Side-chain substitutions in a minibinder against the amidase AmpD

The binder covers a surface of the betaproteobacterial 1,6-anhydro-N-acetylmuramyl-L-alanine amidase AmpD that is made largely of loops, together with a short stretch of helix and part of a strand. Proline, histidine and tyrosine side chains lie here among acidic and basic ones. The 72-residue helical minibinder meets this surface mainly through its second helix, with some help from its first. All structures and binding effects described here are computed predictions, not measurements.

Target sequence: MKQEERFYCSAQHLQALDDAGWLGSALWRPSPNHDARPDGCIPDLVVIHHISLPPGEFQKRASTQHIIDFFQNTLDISAHPYFAEIGGQKVSSHFLISRQGQVFQFVSTKQRAWHAGVSEFLGRERCNDFSIGIEMEGDGDSSFEEIQYQQLSILIQNIQKEFPKLQFAGHSDIAPQRKMDPGKFFDWTKLQKTTLIPEKNFPFGLDSR

Starting binder sequence: MPSIAEQLYRERLALAQEAEALRAAGITGIEAEARAERRYYRYGRIPRLQREHGVTEEDMREEERRHELVLR

Predicted structure:
């Protein structure tokens, strides 16, 4: 059976975030790697990332679990040499979209996740303070799956119900020369077309990069 | 000429051996972050090239066994 872990959020079924900033249609995997946003700070930026753990390995469901474990500080550092290199890091995103289109949530959208690092968005530093981080499972050297774009579009539209003034950037846009994700295979044009968000809300453009 | 499987195995081995040396050296801060980013993509190229060239994990285990026999 190919659909044992069925996606419960259809493309046309939009849901609001709850009062605590959690999406009911997401699979909740709370991360301890979060804190308060600055007083009065309302997120107005979505940062797109990619991730695979081990790097480049995302064809198996076990790889998705490694990412979850990493954001929950439970990654087995003996399972791969790279895990020993990163195992001490305390990082998270708000969401992860797996290769199968599962949407996981680790941090309330009202709280600060630790995903951007040293960063700047159009003169505004510390992008964790005012952004929502979304991880696309993949490696940046191959295409993301169609189901991942479908779920990303739904997720962004759900977030827009609460935060209607979103702008969009890749991690490489806000941390140039330091970070390379989501990479040239992330289709910004597809995202814009499926959400109908105005092009002006993509200040780094829609071209592959 | 080494096969693609041998080349990929050797790079995987080199990454692992270098990781141990880097831990022993104790490098931290901005330099360590930049190196980690480059190493992330080096690790990532291996499974990508495995997929592109049809190199399985069984092929990689065979290269490991061959490498161990050469060291004897």
């Amino acid at each position: 059976m190919k659909q044992e872990e069925r996606f419960y959020c259809s493309a046309q079924h939009l849901q609001a975030l709850d009062d605590a900033g959690w999406l009911g249609s997401a699979l909740w995997r709370p991360s301890p790697n979060h804190d308060a946003r600055p007083d009065g700070c309302i997120p107005d930026l979505v940062v797109i990332h990619h991730i695979s753990l081990p790097p480049g390995e995302f064809q198996k469901r076990a790889s998705t679990q490694h990412i979850i474990d990493f954001f929950q500080n439970t990654l087995d550092i003996s399972a791969h040499p790279y895990f020993a290199e990163i195992g001490g890091q305390k990082v998270s995103s708000h969401f992860l979209i797996s290769r199968q289109g599962q949407v996981f949530q680790f941090v309330s959208t009202k709280q600060r996740a630790w995903h951007a690092g040293v960063s700047e968005f159009l003169g505004r530093e510390r992008c964790n303070d005012f952004s929502i981080g979304i991880e696309m499972e993949g490696d940046g050297d191959s295409s993301f799956e169609e189901i991942q774009y479908q779920q990303l579009s739904i997720l962004i539209q759900n977030i827009q119900k609460e935060f209607p003034k979103l702008q969009f950037a890749g991690h490489s846009d806000i941390a140039p020369q330091r970070k390379m994700d989501p990479g040239k295979f992330f289709d910004w044009t597809k995202l814009q077309k499926t959400t109908l968000i105005p092009e002006k809300n993509f200040p780094f453009g829609l071209d592959s990069r | 000429m080494p096969s693609i499987a041998e080349q990929l195995y050797r790079e995987r081995l080199a990454l692992a051996q270098e990781a141990e040396a880097l831990r022993a050296a104790g490098i931290t801060g901005i330099e360590a972050e930049a190196r980690a980013e480059r190493r992330y993509y080096r690790y990532g190229r291996i499974p990508r090239l495995q997929r592109e060239h049809g190199v399985t994990e069984e092929d990689m285990r065979e290269e490991e066994r061959r490498h161990e026999l050469v060291l004897r």

Each step alters the reference, meaning the best design so far, and is judged against it. Substitutions are always in the binder, and target residues are identified as such.

Step 1. E37R reverses a charge on the second helix, where E37 forms a salt bridge with target K179 and a hydrogen bond to the backbone of target M180. Once the substitution is made, the predicted interaction is undermined. The arginine loses both bonds, and although it reaches the backbone of target R178, it brings positive charge beside that residue. This basic loop probably prefers an acidic partner.

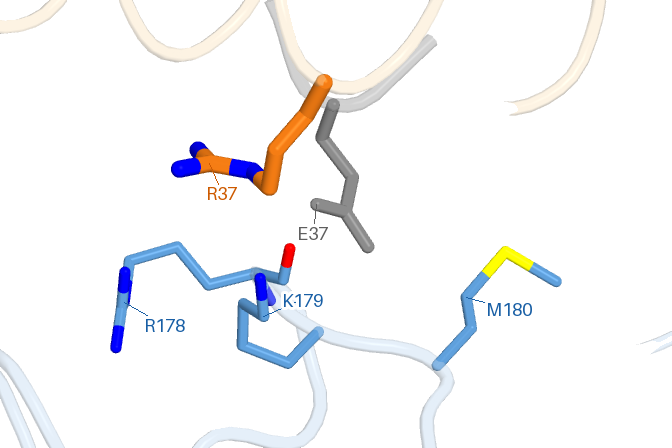
E37R beside target R178, K179 and M180, with the old side chain gray, the new one orange and target residues blue. These views use one predicted model apiece and draw its polar contacts as dashes; only those that persist from model to model count as bonds in the text.

Step 2. Y43H shrinks a ring that rests against target P55, H80, P81 and Y82 and hydrogen-bonds to target E85. The change leaves predicted binding about as it is, and is not kept. Histidine retains the contacts with target P55, Y82 and E85, suggesting that a smaller aromatic ring can do the essential work.

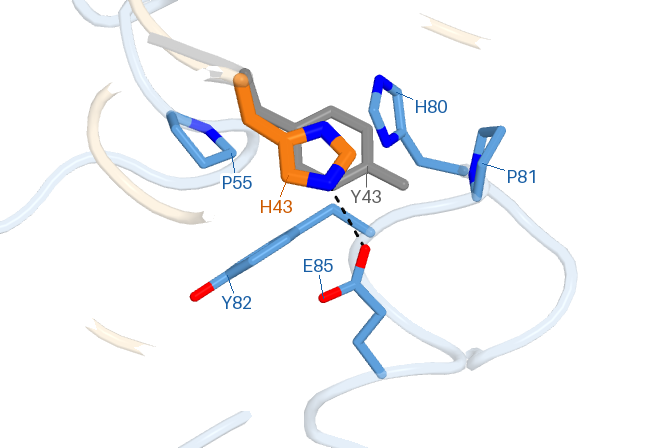
Y43H with target P55, H80, P81, Y82 and E85.

Step 3. Y40H replaces a tyrosine that lies against target H50, P55 and Y82 and hydrogen-bonds to the backbone of target S52. Modelled engagement is comparable to that of the reference, which stands. Histidine keeps only the contacts with target P55 and Y82, so the tyrosine's longer reach appears dispensable.

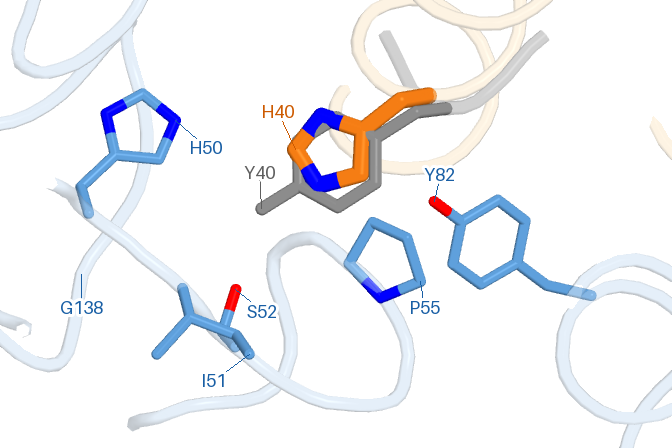
Y40H among target H50, I51, S52, P55, Y82 and G138.

Step 4. R39E reverses the charge of an arginine that is salt-bridged to target E85. Predicted affinity is essentially unchanged, and the arginine stays. The glutamate sits near the like charge of target E85 but also touches target Y82, to which the backbone of binder A36 gains a hydrogen bond. Either the salt bridge is worth little or these contacts compensate.

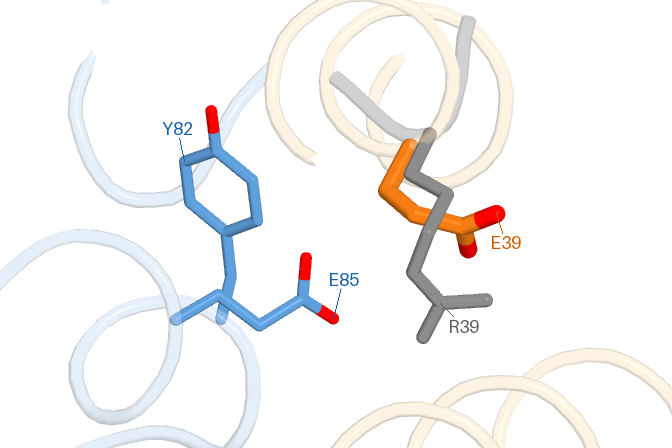
R39E next to target Y82 and E85.

Step 5. G44A adds a methyl group where glycine only grazes target P55 and G56. This substitution tends to improve binding in the model, and the design becomes the reference. Alanine settles against target P55, while a few contacts elsewhere lapse, including the hydrogen bond from binder Y43 to target E85. The methyl plausibly fills a small gap, and alanine also favors a helix more than glycine does.

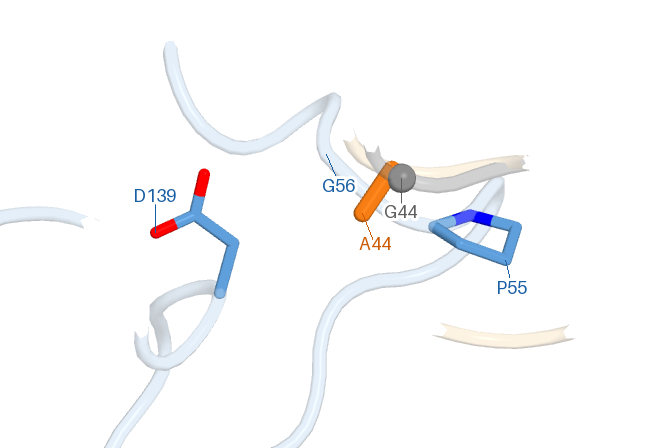
G44A facing target P55, G56 and D139.

Step 6. E20K+E33D alters a first-helix glutamate with no stable target contact and a second-helix glutamate that leans on target R178. Predicted binding improves, and both substitutions join G44A in the reference. K20 likewise stays clear of the target, and D33 still touches target R178. The contacts do not explain the gain, and neither substitution can be credited alone.

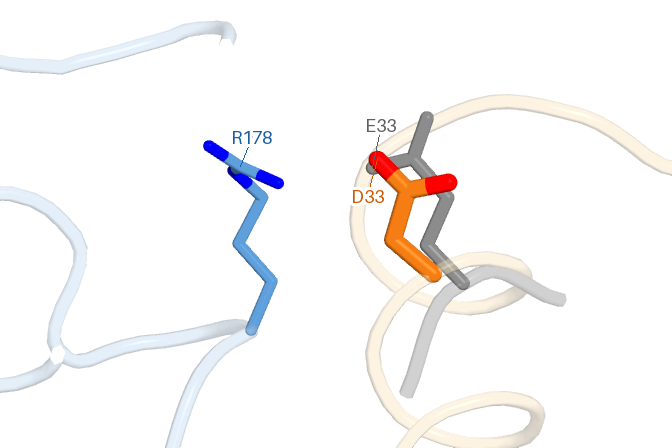
E33D beside target R178.

Step 7. H67F replaces a third-helix histidine that has no lasting contact with the target. With phenylalanine in place, the computed interaction is preserved, and the reference is unchanged. The new ring makes no contact either, as suits a position away from the interface.

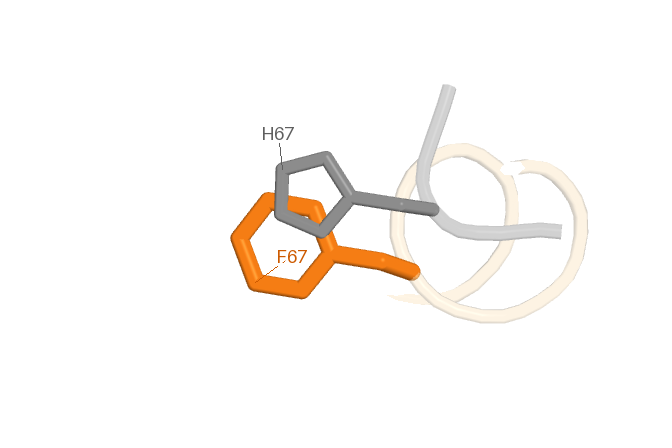
H67F, with no target residue close enough to be drawn.

Step 8. R12K+R39S replaces two arginines, R12 lying against target P81 and R39 pairing with target E85. Together they weaken predicted binding and are discarded. K12 loses steady contact, while S39 touches target Y82 and trades the salt bridge for a hydrogen bond. Binder D33 and E37 also slip away from target R178. The tolerance of R39E casts some suspicion on R12K, but the two effects cannot be separated.

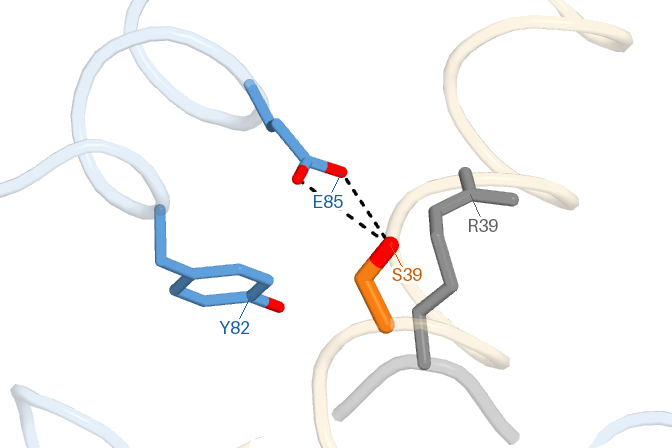
R39S next to target Y82 and E85.

Step 9. A19R puts a long, basic side chain on the first helix, where alanine touches target E85. Modelled engagement is reduced relative to the reference, so alanine remains. The arginine also touches target E85 but forms no salt bridge. The contacts give no clear cause, though the bulk may be awkward to accommodate without a compensating charge pair.

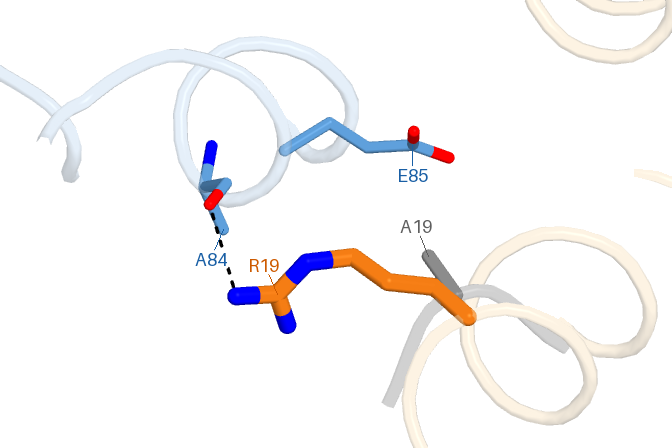
A19R near target A84 and E85.

Step 10. Y40M removes the ring that contacts target H50, P55 and Y82, along with the hydroxyl that now bonds to both the backbone and the side chain of target S52. Predicted affinity stays about level, and the substitution is not adopted. Methionine keeps the packing but loses the hydrogen bonds, which again suggests that they add little.

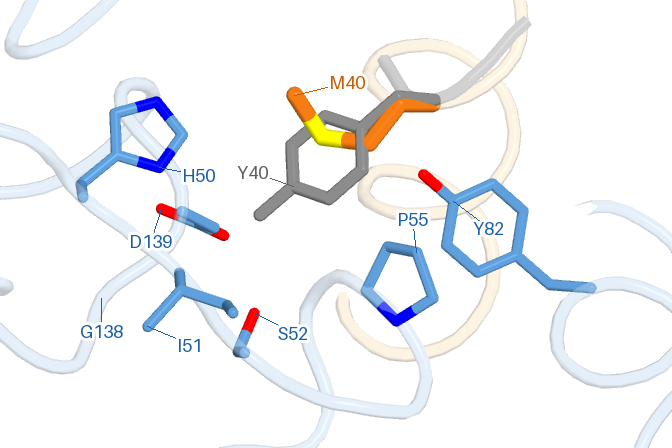
Y40M among target H50, I51, S52, P55, Y82, G138 and D139.

Step 11. Y43M makes the same exchange one helical turn along, where tyrosine meets target P55, H80, P81 and Y82. Here it tends to worsen modelled binding, and is dropped. Methionine reaches only target P55 and Y82. Histidine also gave up target H80 and P81 without penalty, so the likelier deficit is the flat, rigid ring, or possibly a polar group able to bond with target E85.

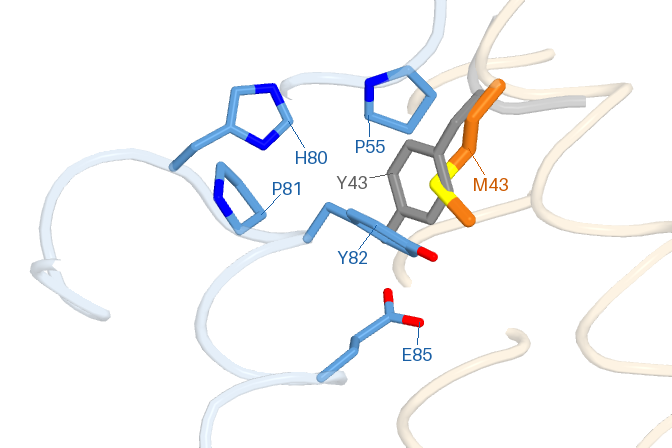
Y43M with target P55, H80, P81, Y82 and E85.

Step 12. Y41F deletes the hydroxyl of a tyrosine that hydrogen-bonds to target H50 and lies against both it and target M180. Predicted binding worsens, and the tyrosine is retained. Phenylalanine preserves the packing, and the hydrogen bond is the only contact lost. This is fairly direct evidence that the bond to target H50 contributes.

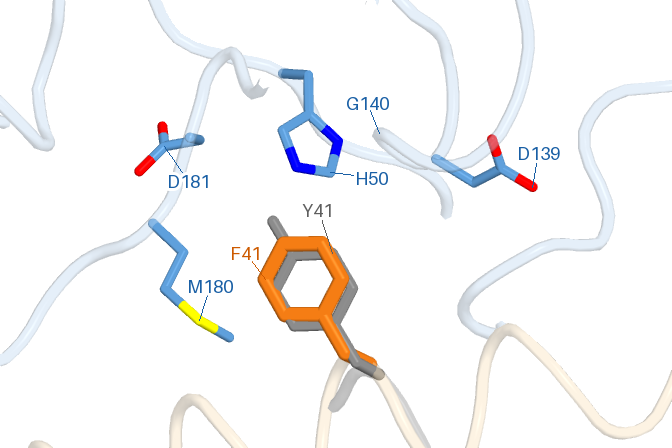
Y41F with target H50, D139, G140, M180 and D181.

Step 13. A34P places proline in the second helix, at an alanine that just brushes target Q177 and R178. Once it is introduced, the modelled interaction is weakened, so the reference stands. Proline makes no steady contact, and binder D33 and E37 lose their packing against target R178. Lacking a backbone amide hydrogen, proline may distort the stretch of helix that presents these acids.

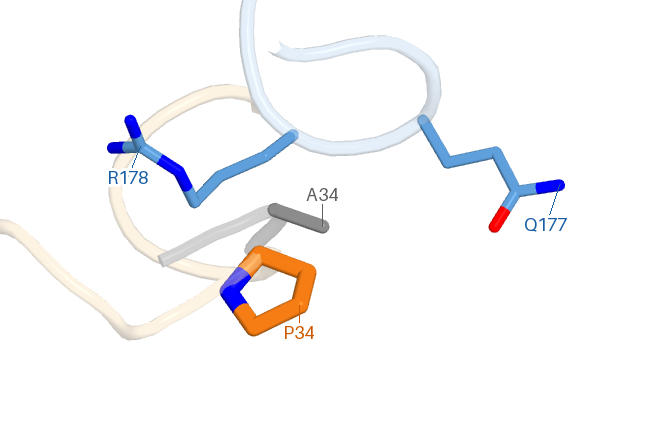
A34P near target Q177 and R178.

Step 14. P47S removes a proline further along the second helix, which rests on target G56 and E57. The exchange strengthens predicted binding and is carried into the reference. Serine keeps the contact with target G56 and hydrogen-bonds to the backbone of target P55. Binder R12 gains a hydrogen bond to target H80, and binder R51 regains one to the backbone of target G56. The new serine bond and a more regular helix may both help.

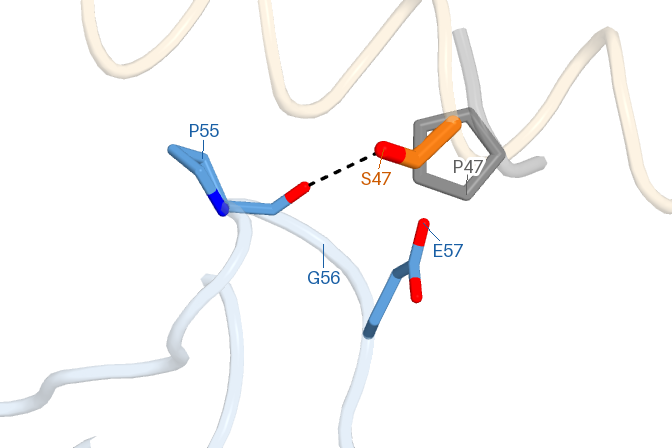
P47S against target P55, G56 and E57.

Step 15. R51Q removes the charge from a residue that hydrogen-bonds to the backbone of target G56. Computed engagement is comparable to that of the reference, which keeps its arginine. Glutamine makes the same bond, and binder R48 gains a salt bridge with target D139. A hydrogen-bond donor seems sufficient at position 51.

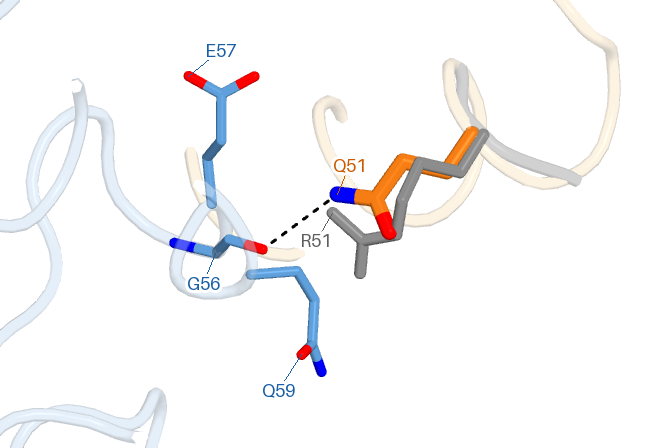
R51Q near target G56, E57 and Q59.

Step 16. Y43K substitutes a flexible, charged chain for the ring lying against target P55, H80 and Y82. Predicted affinity is greatly reduced, and the substitution is rejected. Lysine touches target P55 and Y82 and forms a salt bridge with target E85, but binder R12 loses its hold on target H80 and P81. A polar link to E85 apparently cannot replace the ring, and a charge in this packed site may add to the cost.

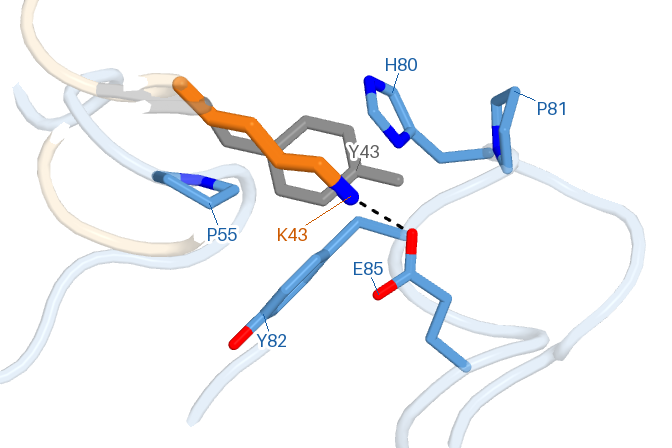
Y43K with target P55, H80, P81, Y82 and E85.

Step 17. Y40V puts a short, branched residue in place of the tyrosine that contacts target H50, P55 and Y82 and bonds to target S52. It tends to leave modelled binding alone, and the reference is unchanged. Valine touches only target P55 and Y82. Every residue tried at position 40 keeps these contacts, so they are probably the ones that count.

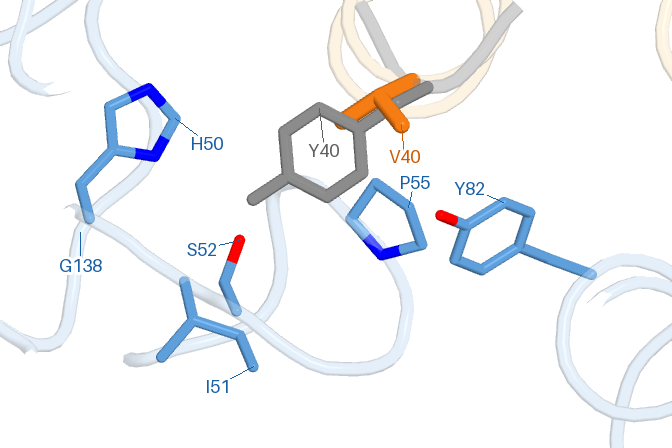
Y40V among target H50, I51, S52, P55, Y82 and G138.

The best design is the reference established in step 14, carrying E20K+E33D+G44A+P47S. Its interface is modelled with confidence, and it is predicted to bind far better than the starting design.

Final binder sequence: MPSIAEQLYRERLALAQEAKALRAAGITGIEADARAERRYYRYARISRLQREHGVTEEDMREEERRHELVLR

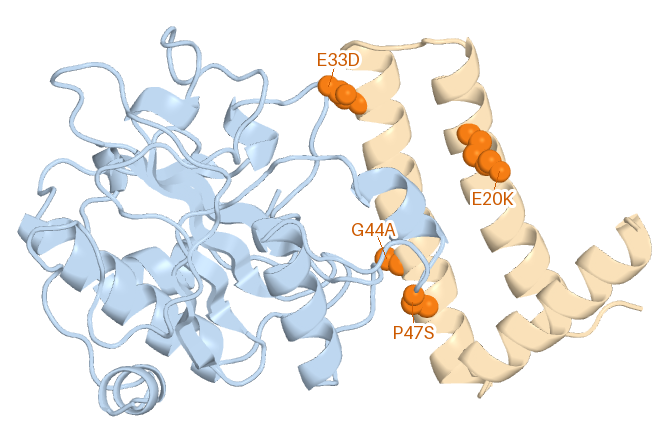
The final complex, with the target pale blue, the binder pale orange and side chains that differ from the start as orange spheres.

The predictions favor a binder whose second helix fits closely around target P55 and Y82. Binder position 43 is best served by an aromatic ring, tyrosine or histidine, whereas position 40 accepts varied side chains that maintain the packing. Alanine is preferred to glycine at position 44, and serine, bonding to the target backbone, to proline at position 47. Position 41 calls for a tyrosine whose hydroxyl reaches target H50.

Around this core, the models favor an acid at binder position 37, facing target K179, and the best design also pairs D33 with target R178. Binder R12, against target H80 and P81, is worth keeping, although it was never tested alone. Charge appears negotiable at binder positions 39 and 51. The predictions argue against arginine at positions 19 and 37, proline at 34, phenylalanine at 41, and methionine or especially lysine at 43.